Designing a minibinder against the CRAL-TRIO domain of SFH13

The target was the CRAL-TRIO domain of the Arabidopsis thaliana phosphatidylinositol/phosphatidylcholine transfer protein SFH13.

Target sequence: ELEEVLQYYPQGYHGVDKEGRPVYIERLGKAHPSKLMRITTIDRYLKYHVQEFERALQEKFPACSIAAKRRICSTTTILDVQGLGIKNFTPTAANLVAAMSKIDNSYYPETLHRMYIVNAGTGFKKMLWPAAQKFLDAKTIAKIHVLEPKSLFKLHEVIDSSQLPEFLGGSCSCFG

Starting binder sequence: GVSKKEKKELKKEIKRLKKVAKILKPIIKELRKNGKNNRRLVKYAIQYPFVKFEIKELKEQLNA

Modelled complex:
């Protein structure tokens, strides 16, 4: 079931950045909420969401901390918005987002070190991102870097190309 | 210039997106209070404005 979930909402940990932090990749524009809700329920998906976070706390962050010889308790996140459009916004998707947001806001501490929003078109960068910033604090905004498709190579400044999948301009032949 | 079939499809999409906006609006209120949350903050913050922009664009097409 998890493999099918990831087909319809591709996301997960993949590689580490140059400072040893785990990299989380989410392909928001490739999500298929209607298909996702045919193979799972909101309750089951929330269990996967919680289990993933708990595994990161108990396994991934400690392992990264040992390798880096300092405390690692945050991620470098890549949000790929290629393909994001009106079809990605359904009541089904919104209900899932609302449920996840409630859990994240109530139970989980801040884990974001830095985010790259990639494959952002001009409309995203000039209109959508400024509007969204109104709902975020300055500390969070400072962590967010919006990259147009032509600037995708800038990921290599913080994540070695061997740690990135090919669809993000890397050399890893991994799935994803 | 917009056909009757196209108008029906536009109205259907606007209605759907208005439902989405209603569901997303409470999330935005919570983000203003707790906007220092995890790696999902940005996708929570962009969805409501995106839906509002799309509704505006569809309404403009409906009246073109």

All structures and outcomes described here were predicted by computation, and none was measured in an experiment.

Design 1 made P49V/V51S in the binder's second helix, where P49 lay against target A131 and F135, and V51 against target F89. It scored above the start and became the working design. V49 added target L128 and A132, while S51 made no lasting contact. Replacing a helix-straining proline with a greasy side chain probably helped, though neither substitution was tried alone.

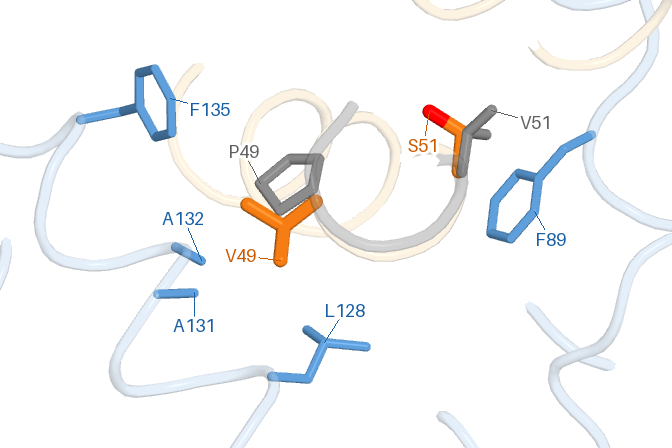
P49V/V51S near target F89, L128, A131, A132 and F135, with old side chains gray, new ones orange and target residues blue. In every panel, a dashed line is a polar contact in that particular model; the text goes by what most predictions agree on, which may be fewer bonds.

Design 2 tried R32V/K36L/Y44L. R32, in the first helix, lay along target F135 to D137 and hydrogen-bonded to the F135 backbone. Loop residue K36 paired backbones with target E110, and Y44 touched target V97. The set was predicted to weaken binding and was dropped. L36 met target N105 and L44 kept V97, but V32 only grazed F135, so losing arginine's reach may have been the cost.

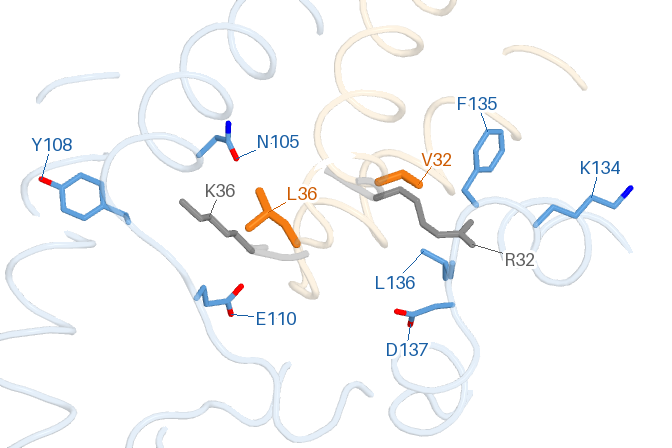
R32V/K36L near target N105, E110, F135 and D137.

Design 3 combined I23V/K36R, changing a first-helix contact with target A94 and the loop residue bonded to target E110. It was slightly superior by the score and was carried forward. V23 still touched A94, while R36 hydrogen-bonded to the backbone of target N105, perhaps anchoring the loop better.

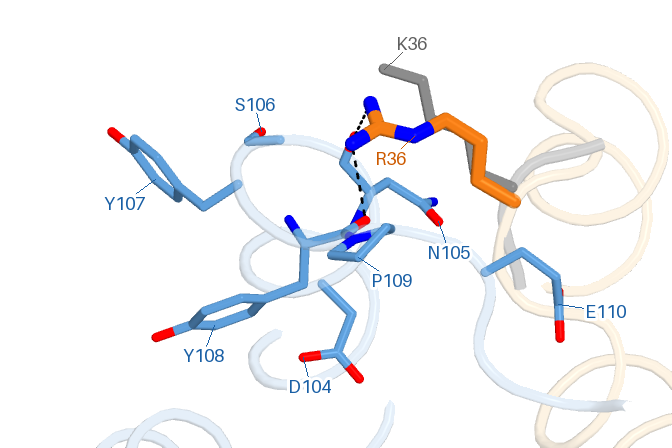
K36R beside target D104 through E110.

Design 4 introduced N37S/N38K/Q47M. N37 had hydrogen-bonded to target D104 and E110, and N38 to target E110, T140 and K143, while Q47 touched target L28 and F89. The score was essentially unchanged, and the working design stayed. K38 formed a salt bridge with target D137, S37 only brushed E110, and M47 kept F89. The new charge pair may have offset the lost hydrogen bonds.

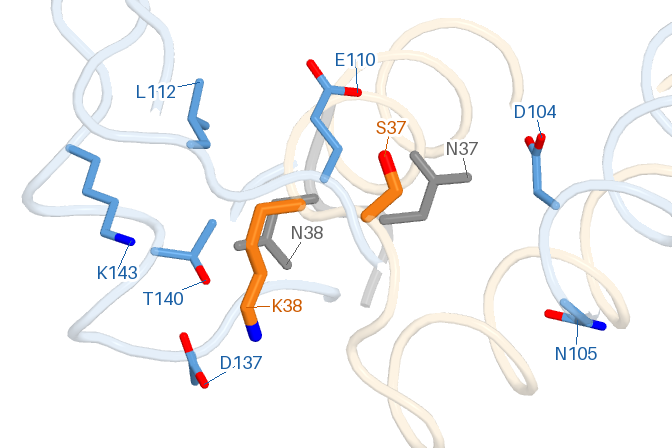
N37S/N38K near target D104, E110, D137, T140 and K143.

Design 5 made K25G/N34S in the first helix, where K25 had no regular partner and N34 rested on target N105. It scored about level with the working design and was not kept. S34 hydrogen-bonded to N105, but binder K19 and V20 lost touch with target P91, possibly cancelling any gain.

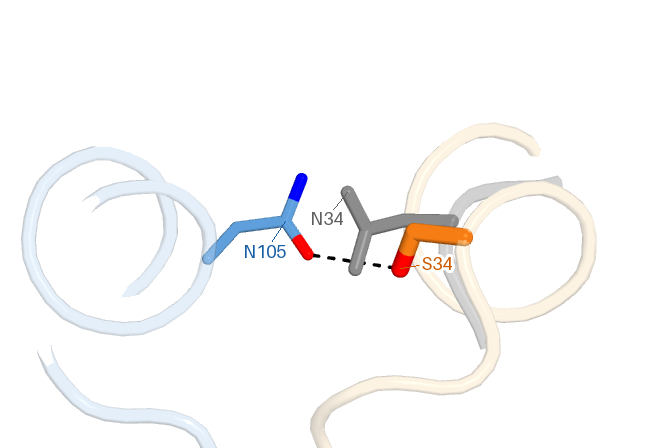
N34S beside target N105.

Design 6 placed F50M/E54F in the second helix. F50 had contacted target L84, G85, I86 and L128, and E54 touched I86. Predicted binding hardly moved, and the pair was set aside. M50 met target L84, F89 and L128, while F54 covered G85, I86 and F89. Adding one ring while removing another may have been an even trade on this nonpolar patch.

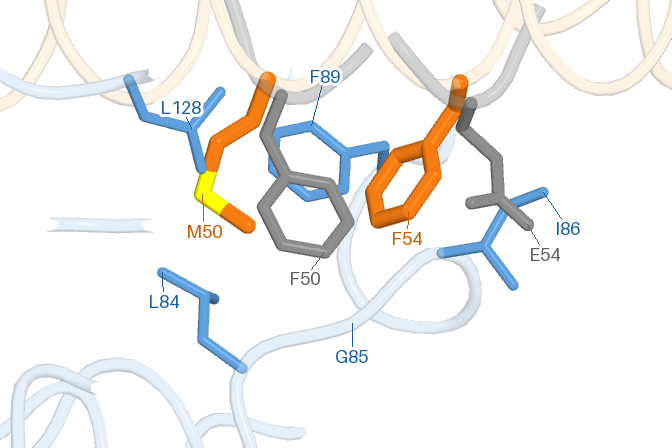
F50M/E54F near target L84, G85, I86, F89 and L128.

Design 7 tried R16E/N38K/E54F. R16, in the first helix, had hydrogen-bonded to the target backbone at I86, K87 and F89. N38 bonded to target E110, T140 and K143, and E54 touched I86. This combination was predicted to boost binding slightly and became the working design. E16 rested on target P91, K38 paired with target D137 while still bonding to T140, and F54 spread over target G85, I86 and F89. Having rings at both binder positions 50 and 54 plausibly helped, but no substitution was isolated.

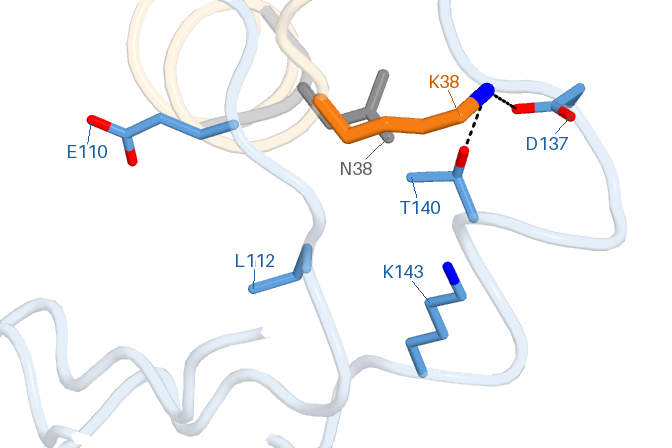
N38K near target E110, L112, D137, T140 and K143.

Design 8 made K38Y/K43N/F53I along the second helix. K38 had formed a salt bridge with target D137, K43 had formed one with target E26 and hydrogen-bonded to target Y9, and F53 touched target L128. It scored far below the working design and was discarded. Y38 lay on target L112 and T140, N43 hydrogen-bonded to E26, and I53 kept L128. Losing both lysine salt bridges was the likeliest cause.

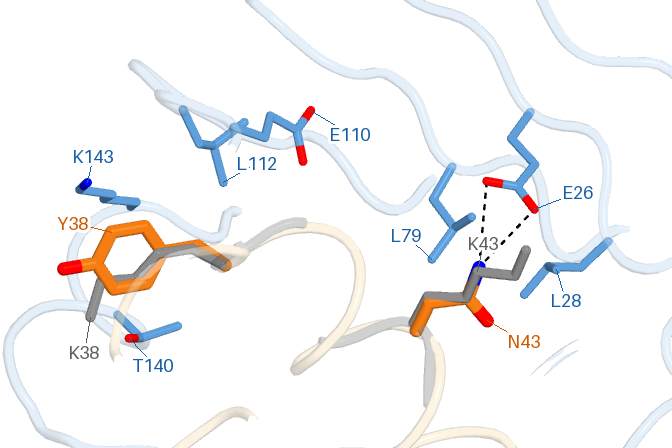
K38Y/K43N near target E26, L28, L112 and T140.

Design 9 introduced K19Y/K43R/V49L. K19 had touched target P91, K43 engaged target Y9, E26 and L28, and V49 sat among target L128, A131 and A132. The result was inferior by the score and was not adopted. Y19 gained a hydrogen bond to target N95, R43 kept the E26 salt bridge but lost Y9, and L49 exchanged L128 for target F135. The larger side chains at 43 and 49 may have fitted less well despite their similar chemistry.

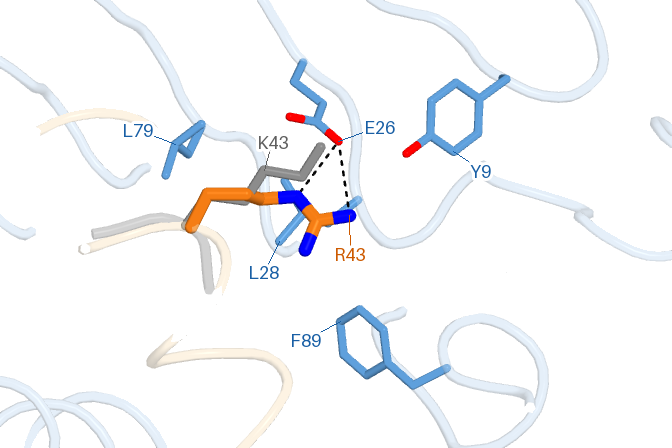
K43R near target Y9, E26 and L28.

Design 10 put E13F/L17I in the first helix, where E13 skimmed target I86 and L17 touched target F89. With little change in predicted binding, the working design stood. Both new residues met I86, and I17 retained F89. Losses elsewhere, including the salt bridge from binder R39 to target E110, may have balanced the added packing.

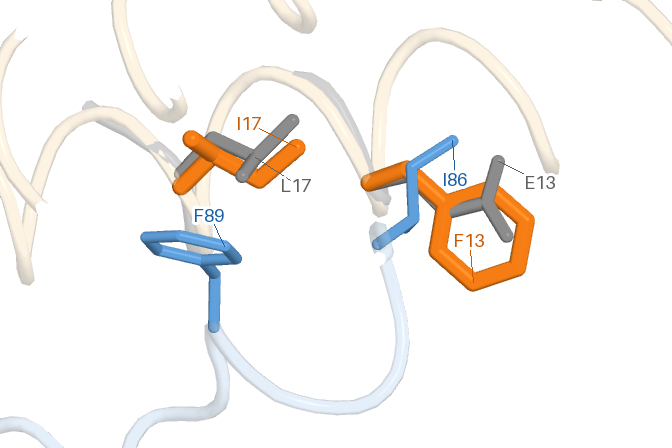
E13F/L17I beside target I86 and F89.

Design 11 made R39Q/R40A in the second helix. R39 had lain against target Y24, T77 and M115 and paired with E110, while R40 bonded to target H49 and paired with D104. It scored about the same and was not retained. Q39 hydrogen-bonded to T77, A40 touched D104, and the first helix gained contacts with target N105. These two salt bridges therefore seemed replaceable.

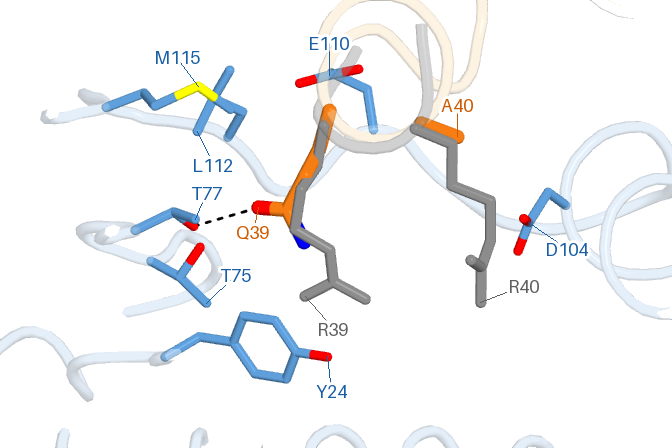
R39Q/R40A near target Y24, T77, D104, E110 and M115.

Design 12 tried I27F/K38N. I27, in the first helix, had touched target V97 and S101, and K38 engaged target L112, D137 and T140. The pair was predicted to diminish binding and was dropped. F27 shifted onto target A98, S101 and K102, while N38 bonded to target K143 but lost D137 and T140. Either the ring's bulk or the missing charge could have been responsible.

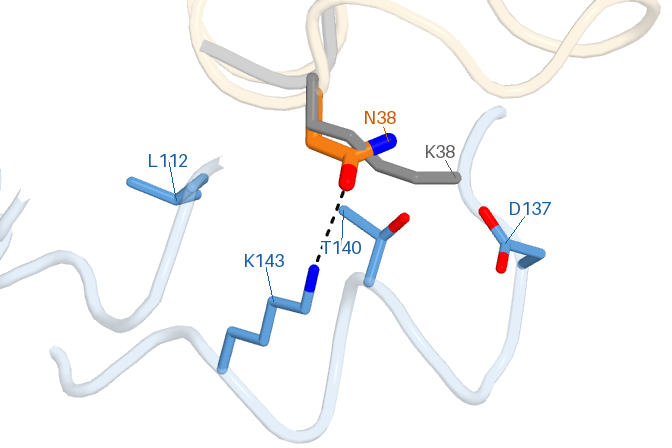
K38N near target L112, D137, T140 and K143.

Design 13 made R40V/L41A, replacing the arginine that engaged target H49 and D104 and a leucine resting on target L136. It scored slightly below the working design, which was retained. V40 touched D104 without the polar bonds, and A41 scarcely reached L136. Since design 11 had tolerated losing R40, reduced packing at 41 seemed the likelier cause.

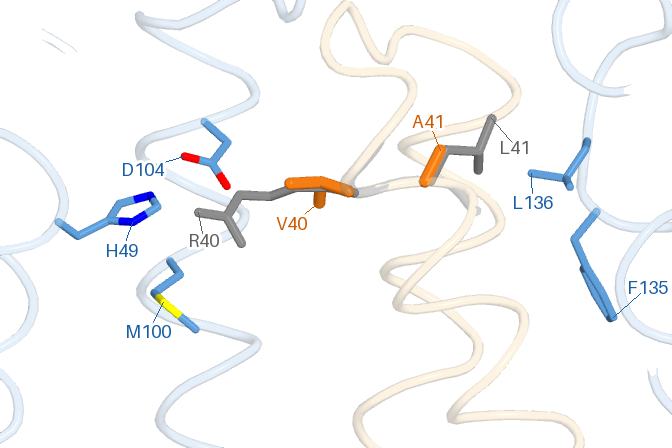
R40V/L41A near target H49, D104 and L136.

Design 14 placed N37D/K38Y/R39V where the loop entered the second helix. N37 had lightly touched target D104, Y108 and E110, while K38 and R39 paired with target D137 and E110, respectively. Binding was predicted to weaken, and the set was rejected. Y38 and V39 both met target L112, but the salt bridges were gone and D37 sat close to the acidic D104 and E110. Charge repulsion probably added to the loss.

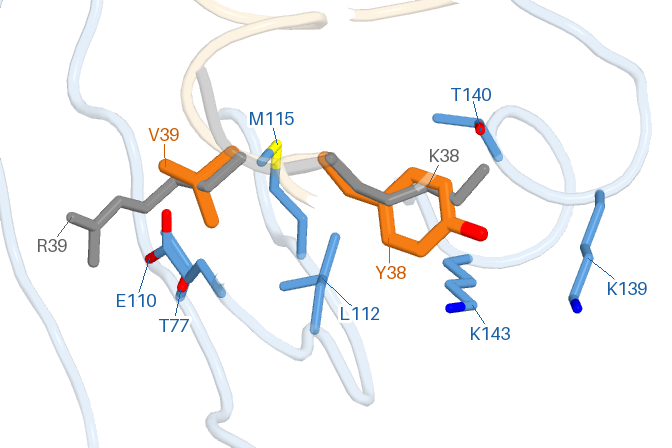
K38Y/R39V near target T77, E110, L112, M115 and T140.

The best overall was design 7, which carried R16E/I23V/K36R/N38K/P49V/V51S/E54F. It scored far above the start, and its interface was predicted with confidence.

Final binder sequence: GVSKKEKKELKKEIKELKKVAKVLKPIIKELRKNGRNKRRLVKYAIQYVFSKFFIKELKEQLNA

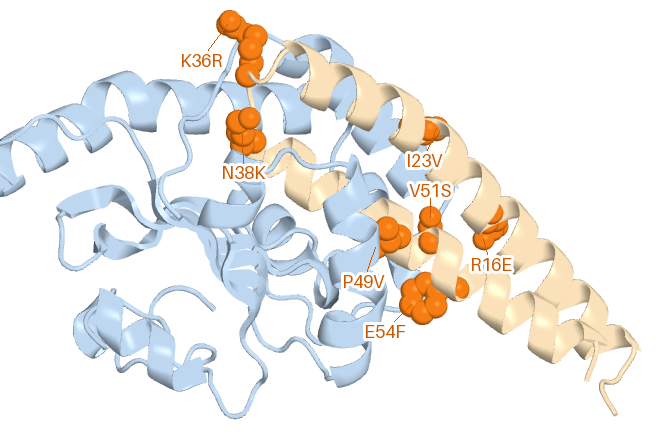
The final complex, with the target pale blue, the binder pale orange and side chains that differ from the start as orange spheres.

The predictions favored a binder whose second helix carried most of the interface, although every substitution was judged in combination with others. Its nonpolar stretch did best with valine at 49 against target L128, A131 and A132, and phenylalanines at 50 and 54 against the target's L84 to F89 loop. Its charged stretch did best with lysines at 38 and 43, paired with target D137 and E26. Supporting contacts came from binder R32 along target F135 to D137, binder R36 beside target P109 and E110, and binder L41 on target L136, while the arginines at 39 and 40 appeared more negotiable.

The predictions disfavored combinations that removed the charge of binder K38, replaced K43, shortened R32 or L41, enlarged I27, placed proline or leucine at 49, or put an acid at 37 beside target D104 and E110.